# Shaping a nanobody against dihydroorotate dehydrogenase

The starting design is a 118-residue nanobody, modelled with all three CDR loops and part of its framework resting against dihydroorotate dehydrogenase from Hyphomicrobiales.

Target sequence: MSNTNTRLIYKIATPVSLAAARHSGRYDGMAVDAADGYMHFSTAAQLGETLRLHFKGQSDLVILAVRTSDLAEHLLWEPSRGGQLFPHLHGGPLEMGAVEWEASVSVDDEGNCTLPEAVE

Starting nanobody: ELQLVESGGGLVQAGGSLTVSCAASGRTFGIARMGWSRQAPGKERELVAVIFDNGIIRYADTVKGRFTISRDNAKNTLYLQMNSLKPEDTAMYYCAANLDDDEYTTYWGQGTQVTVSG

Predicted starting complex, target first:
Amino acid sequence: MSNTNTRLIYKIATPVSLAAARHSGRYDGMAVDAADGYMHFSTAAQLGETLRLHFKGQSDLVILAVRTSDLAEHLLWEPSRGGQLFPHLHGGPLEMGAVEWEASVSVDDEGNCTLPEAVE
Amino acid sequence: ELQLVESGGGLVQAGGSLTVSCAASGRTFGIARMGWSRQAPGKERELVAVIFDNGIIRYADTVKGRFTISRDNAKNTLYLQMNSLKPEDTAMYYCAANLDDDEYTTYWGQGTQVTVSG
């Protein structure tokens, strides 16, 4: 039910969506996460295509690298784009203590971006 | 375009049962997940149950053991069987779906009202 060999997964966020979490320590996610009832993450291999397909023309995005070991049984791998399993966090906000690093990215109008070098 | 229409809502006494349905039409291939969310007056919409195209099912803690989600692919219909209903289950129940080529767009129905009295 899980990919236990994946150390880090990646959340695409914005400074606006993170503002409250900077003080509370708990991140509620983006609008799509609230709509779907679980927080969407990507693996390193999935992240670039997610940015290209869904975040064109968006500057000031923030990538949160999150330790899977800190999410425990609430992290589930469920089918999404192309039938691939994607990591989803169920059951509550992301505790910001699980974030190992974060970095800014921008996606141009054609969907191009340079991923942070630390993305594994 | 994928369209979702709920039906089967109504008034039921506490402890009773009710099944709501969601008929999908239009572009019905490639649905990665379907689910039910509900919104009570003055509250935020919350996920109730979700079924993914590989058969994985998840329920909100508040409904586990009482509600059953199922999907009939031949009829393109999603069901939610609700048993042991409580007044706090009173809400507008919405069908939701995401397609496997646009997981960041959620399609919603108009909702069907479930009211639990007593």
């Amino acid at each position: 039910m899980s990919n236990t060999n994946t150390r880090l997964i990646y959340k695409i966020a914005t400074p606006v969506s993170l503002a409250a979490a900077r003080h509370s320590g708990r991140y509620d996610g983006m609008a799509v996460d609230a709509a779907d009832g679980y927080m969407h993450f990507s693996t390193a291999a999935q992240l670039g295509e997610t940015l290209r397909l869904h975040f064109k023309g968006q500057s000031d995005l923030v990538i949160l690298a999150v330790r899977t070991s800190d999410l425990a049984e609430h992290l589930l791998w469920e089918p999404s784009r192309g039938g691939q399993l994607f990591p989803h966090l169920h059951g509550g906000p992301l505790e910001m203590g699980a974030v190992e690093w974060e970095a800014s990215v921008s996606v141009d109008d054609e969907g191009n971006c340079t991923l942070p070098e630390a993305v594994e | 375009e994928l369209q979702l229409v709920e039906s089967g809502g109504g008034l039921v006494q506490a402890g009773g049962s009710l099944t709501v349905s969601c008929a999908a039409s239009g572009r019905t291939f490639g649905i990665a997940r379907m689910g039910w969310s509900r919104q009570a007056p003055g509250k935020e919409r919350e996920l109730v149950a979700v079924i993914f195209d590989n058969g994985i099912i998840r329920y909100a803690d508040t409904v586990k053991g009482r509600f059953t989600i199922s999907r009939d692919n031949a009829k393109n219909t999603l069901y939610l069987q609700m048993n042991s209903l409580k007044p706090e289950d009173t809400a507008m129940y919405y069908c939701a779906a995401n397609l496997d080529d646009d997981e960041y767009t959620t399609y919603w129905g108009q909702g069907t009202q479930v009211t639990v009295s007593g």

Numbering is sequential along each chain and follows no antibody scheme. In the binder's CDR3, Tyr104 lies against the target's Val32, His40, Thr50, His54 and Phe55, while Glu103 meets target His54 and Arg81. Binder Arg33 and Thr106 converge on Asp36, in a target helix. CDR2 covers the strand around target Pro79, and framework residues Leu47 and Trp108 touch target Gly37 and Ala35, respectively.

Each candidate is built on the baseline, the best design so far, and compared with it. All structures and outcomes here come from computer prediction, with nothing measured at the bench.

## CDR3 and the target's helices

The first candidate, Y104V, underperforms in silico by a wide margin. The tyrosine ring spans the target surface from Val32 to Phe55, and with valine the nanobody can no longer be placed reliably. A short, branched side chain probably cannot reach across this patch.

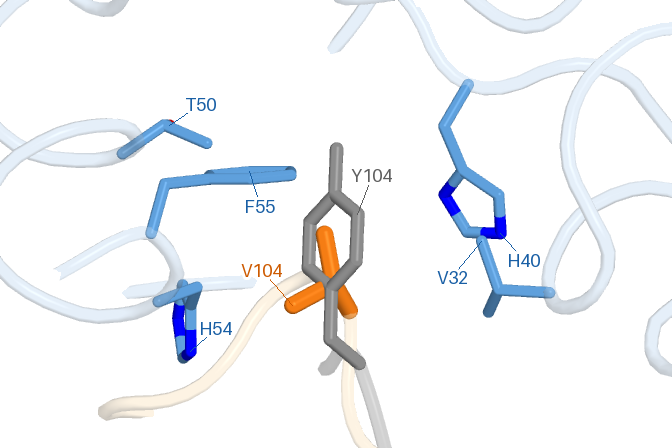
Y104V beside target Val32, His40, Thr50, His54 and Phe55, with the old side chain in gray, the new one in orange and target residues in blue. These views use one predicted model apiece and draw its polar contacts as dashes; a bond that most other predictions lack is treated as absent in the text.

At the same position, Y104D is predicted to diminish binding sharply. Again, no dependable binding arrangement emerges. Aspartate gives up the ring's broad surface and brings a charge near target Val32 and Phe55, where shedding its water would likely be costly.

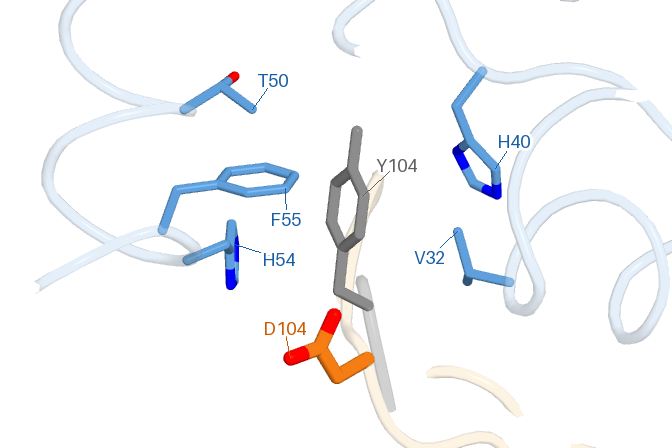
Y104D laid onto the earlier design's pose, with target Val32, His40, Thr50, His54 and Phe55.

Combining R33G in CDR1 with T106I in CDR3 gives a far poorer predicted binder. In the baseline, Arg33 forms a salt bridge with target Asp36, and Thr106 hydrogen-bonds to the same residue. Neither replacement has a side chain able to do this, and the complex becomes uncertain. Losing these partners for Asp36 is a plausible cause, though the two substitutions cannot be judged separately.

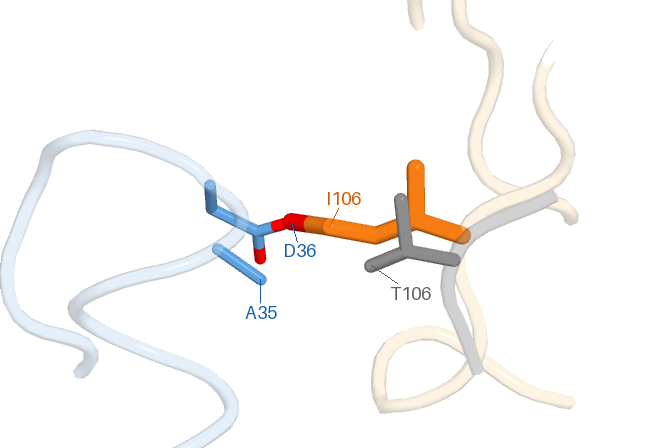
T106I near target Ala35 and Asp36.

D100I, in CDR3, is predicted to be harmless but brings no gain, so it is set aside. Aspartate and isoleucine both make a backbone-to-backbone hydrogen bond with Gly82, in a target loop. A contact made through the main chain would explain why such different side chains fare alike.

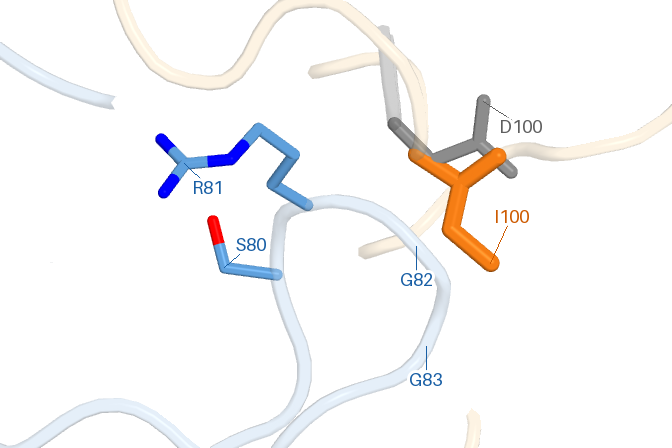
D100I alongside target Ser80, Arg81, Gly82 and Gly83.

The charge reversal E103K is predicted to be very harmful. Binder Glu103 lies against target His54 and Arg81, with a hydrogen bond to the first and a salt bridge to the second. The lysine version finds no convincing fit, perhaps because its positive charge repels Arg81.

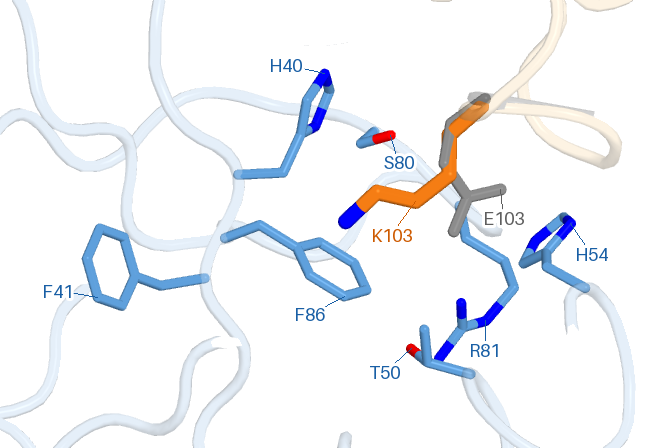
E103K among target residues including His54, Ser80, Arg81 and Phe86.

A candidate carrying both N54D and Y104I underperforms badly in silico. Binder Asn54, in CDR2, originally rests on target Pro79, while Tyr104 covers the patch around target Phe55. The new complex is too uncertain to read contacts from. The result echoes the valine at 104, although the added charge in CDR2 may contribute.

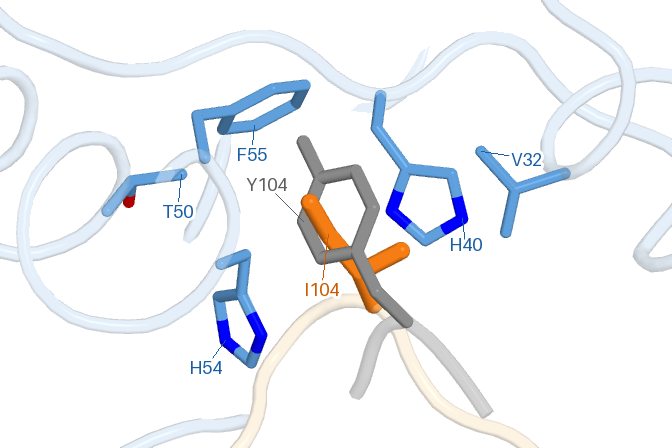
Y104I facing target Val32, His40, Thr50, His54 and Phe55.

E103Q leaves predicted binding about where it was, and the baseline keeps its glutamate. Glutamine forfeits the salt bridge, but it hydrogen-bonds to target Ser80 and Arg81 and sits against His54 and Phe86. The negative charge therefore seems dispensable when a polar side chain of similar length takes over.

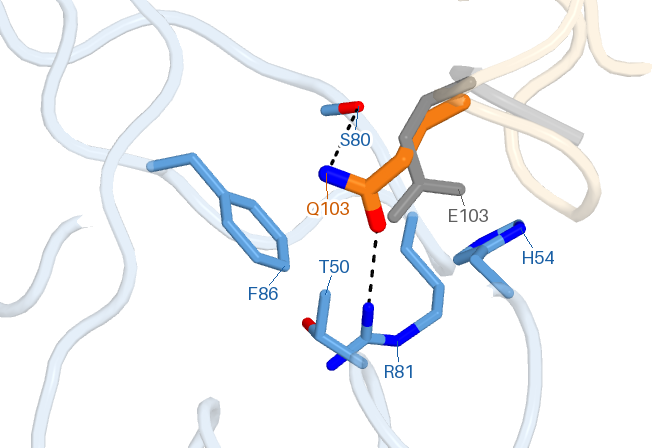
E103Q with target Thr50, His54, Ser80, Arg81 and Phe86.

## The Pro79 strand and its surroundings

Together, F52H and Y104F are predicted to diminish binding greatly. Binder Phe52, in CDR2, normally covers target Tyr38, Glu78 and Pro79, and this candidate has no trustworthy placement. Histidine makes that ring smaller and more polar, while phenylalanine removes the hydroxyl at 104. Either change could be responsible, so keeping both positions aromatic is no guarantee.

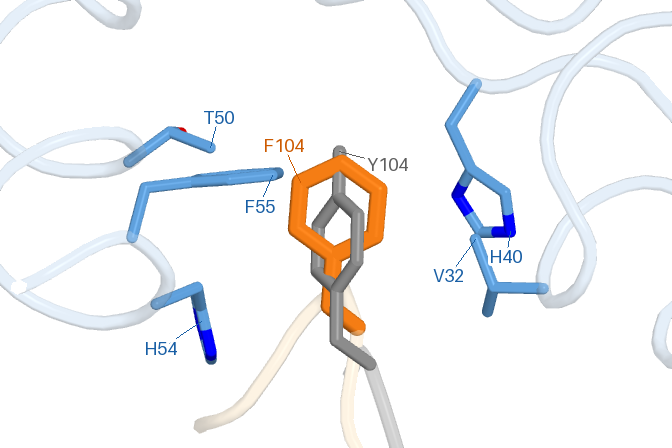
Y104F next to target Val32, His40, Thr50, His54 and Phe55.

The pair I56K and T106V yields a much poorer predicted binder. Ile56, in CDR2, only grazes target Trp77, Glu78 and Pro79, and Thr106 hydrogen-bonds to target Asp36. After the change, the nanobody's position is unresolved. Valine keeps threonine's shape without its hydroxyl, which suggests that bond matters, but the new lysine could also be at fault.

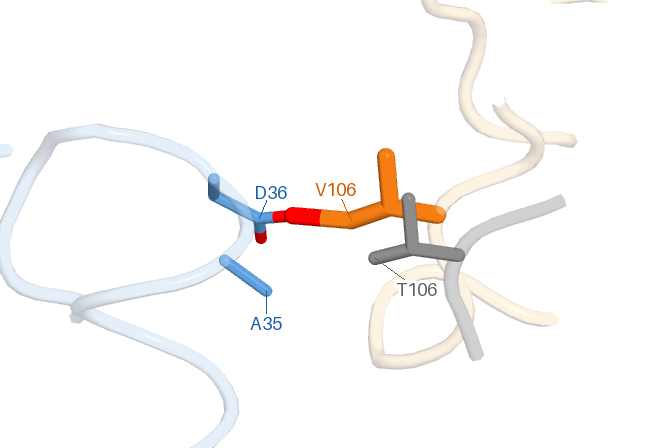
T106V beside target Ala35 and Asp36.

A32N, in CDR1, outperforms the starting design in silico and becomes the baseline. Alanine simply leans on target Ser80, whereas asparagine hydrogen-bonds to the backbone of target Pro79. A small amide appears well suited to the main-chain groups available along this strand.

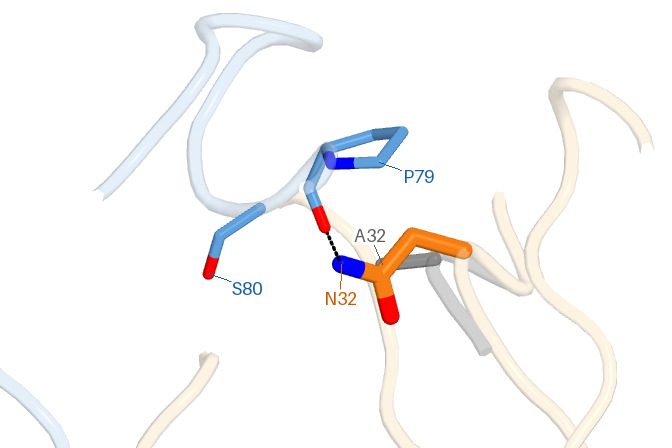
A32N next to target Pro79 and Ser80.

Adding F52W and E103P to this baseline is predicted to be harmful. Trp52 stays on target Glu78 and Pro79 and gains a hydrogen bond to the Pro79 backbone, but leaves Tyr38. Pro103 still touches target His54 and Arg81, without glutamate's hydrogen bond or salt bridge. Elsewhere, binder Ile56 replaces Asn54 against Pro79, and Tyr104 regains a contact with target His40 that the new baseline lacks. The losses seem to outweigh the gains, though neither substitution is isolated here.

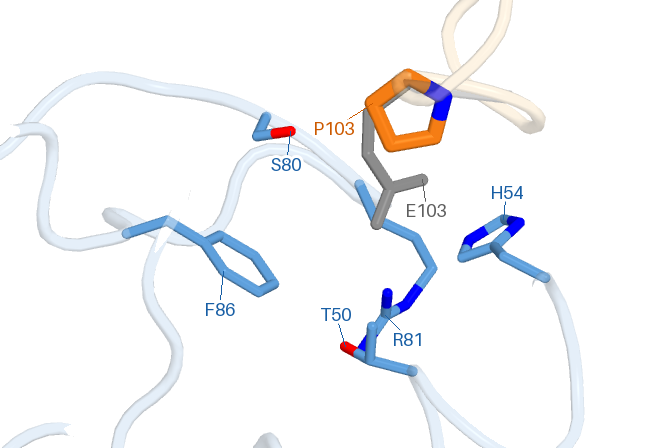
E103P among target Thr50, His54, Ser80, Arg81 and Phe86.

R58K, in CDR2, underperforms in silico. In the current baseline, Arg58 lies against target Leu76 and forms a salt bridge with Glu78. Lysine keeps only the Leu76 contact, while binder Tyr104 again picks up target His40. Since the charge is unchanged, arginine's longer reach and broad, flat tip probably make the difference.

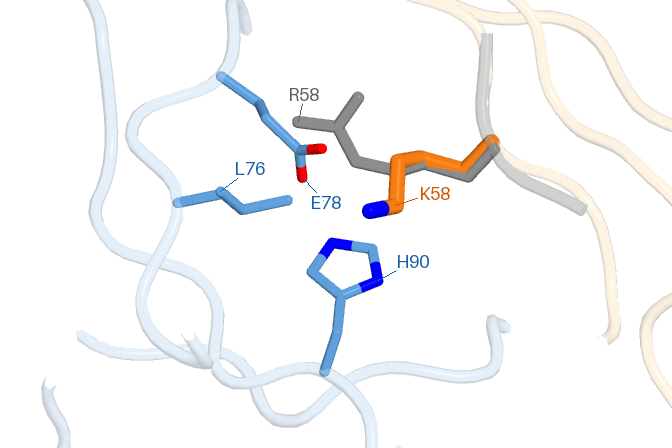
R58K with target Leu76, Glu78 and His90.

The neighbouring CDR2 substitutions D53S and N54L are predicted to boost binding, and both join the baseline. Ser53 only skims target Pro79, as the aspartate did just before it. Leu54 takes asparagine's place on that proline, and binder Ile56 now settles there too. A more hydrophobic cover plausibly suits the proline ring, though removing the charge at 53 may also help.

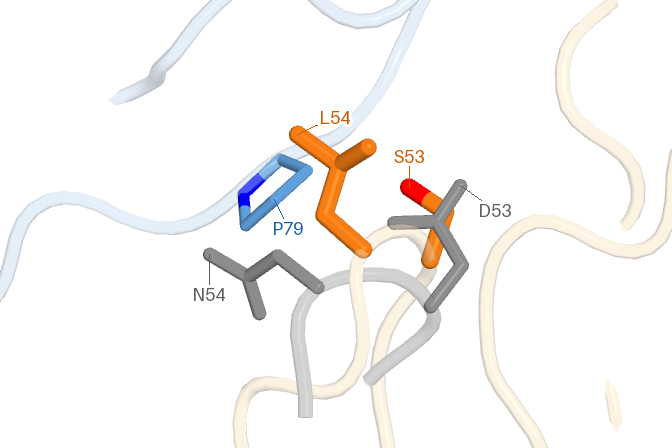
N54L and D53S beside target Pro79.

M34I, in CDR1, is neutral in silico and is not carried forward. Neither methionine nor isoleucine makes lasting contact with the target, which fits the lack of effect.

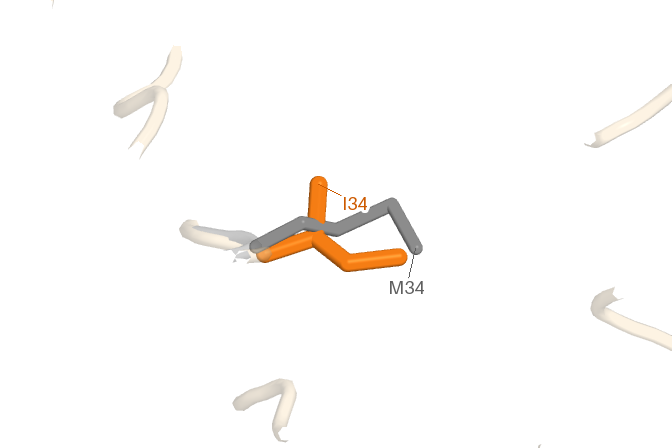
M34I, with no target residue close enough to be drawn.

## Back to the helices at Asp36 and His54

With Y104R, the nanobody is a poorer predicted binder. Arginine keeps tyrosine's contacts with target Val32 and His54 and adds His40, but loses Thr50 and Phe55. Binder Arg33 also gains a hydrogen bond to target Tyr38. Unlike valine or aspartate, arginine supports a defined complex, suggesting that a long side chain can partly stand in for the ring.

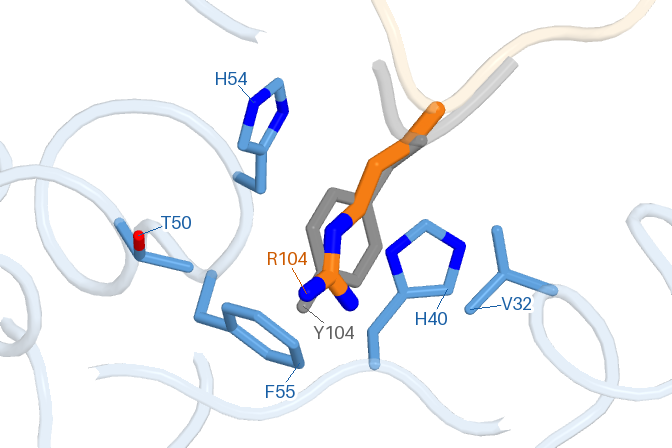
Y104R amid target Val32, His40, Thr50, His54 and Phe55.

In CDR3, N98K with D102N is predicted to be helpful, and the baseline takes on both. Asn98 hardly reaches target Asp36, but Lys98 lies against it and forms a salt bridge. Position 102 only brushes target His54, before and after.

The surrounding contacts shift as well. Binder Arg33 trades its Asp36 salt bridge for hydrogen bonds to the Asp36 backbone and to target Tyr38, and binder Leu47 regains target Gly37. Meanwhile, binder Asn32 loses its bond to target Pro79, and Trp108 lifts off target Ala35. The new charge pair is a likely source of the gain, but a contribution from D102N cannot be excluded.

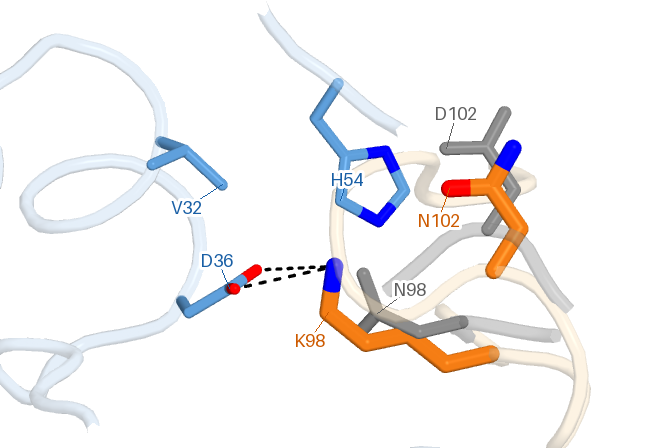
N98K and D102N with target Val32, Asp36 and His54.

Made alone, E103P is predicted to diminish binding, so glutamate stays. Proline remains against target His54 and Arg81 but makes neither the hydrogen bond nor the salt bridge. Binder Asn102 now touches and hydrogen-bonds to His54, while binder Leu54 comes away from target Pro79. The missing polar contacts probably matter, and proline's rigid backbone may also disturb the loop.

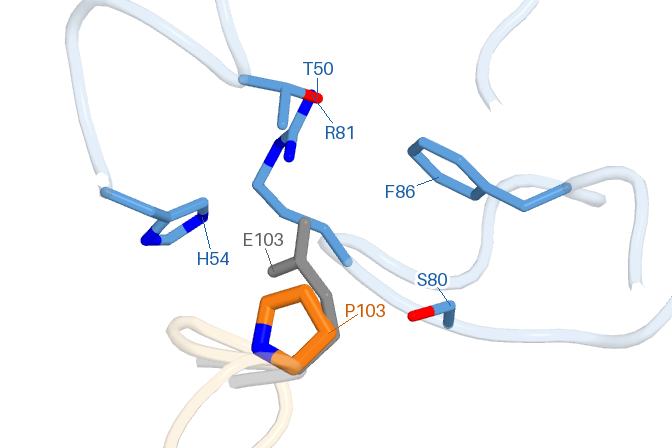
E103P beside target Thr50, His54, Ser80, Arg81 and Phe86.

## The whole interface

The best design carries A32N, D53S, N54L, N98K and D102N. It far outperforms the starting nanobody in silico, although its interface is predicted with only moderate confidence.

Final nanobody: ELQLVESGGGLVQAGGSLTVSCAASGRTFGINRMGWSRQAPGKERELVAVIFSLGIIRYADTVKGRFTISRDNAKNTLYLQMNSLKPEDTAMYYCAAKLDDNEYTTYWGQGTQVTVSG

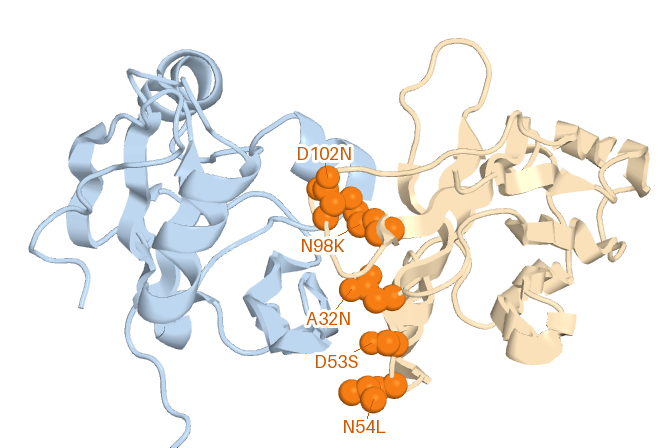
The final complex, with the target in pale blue, the binder in pale orange and the side chains that differ from the start as orange spheres.

The predictions favor a large side chain at binder position 104 to cover target Val32, Thr50, His54 and Phe55, with tyrosine the best of those tried. At 103, they favor glutamate or glutamine, which make polar contacts around target Arg81. Target Asp36 appears to want a positive charge and hydrogen-bond donors, supplied by binder Lys98, Arg33 and Thr106.

Along the target strand, the favored design surrounds Pro79 with hydrophobic Phe52, Leu54 and Ile56. Binder Arg58 pairs with target Glu78, and the small amide of Asn32 finds the target backbone, at Ser80 in the final model. Support for positions 32, 58, 103 and 104 comes from single substitutions, while the other preferences rest on paired changes and modelled contacts. Positions 34 and 100 both tolerate isoleucine.

The predictions argue against short side chains or arginine at 104, lysine or proline at 103, and lysine at 58. More tentatively, they also discourage replacing Phe52 or stripping away the polar groups that face target Asp36.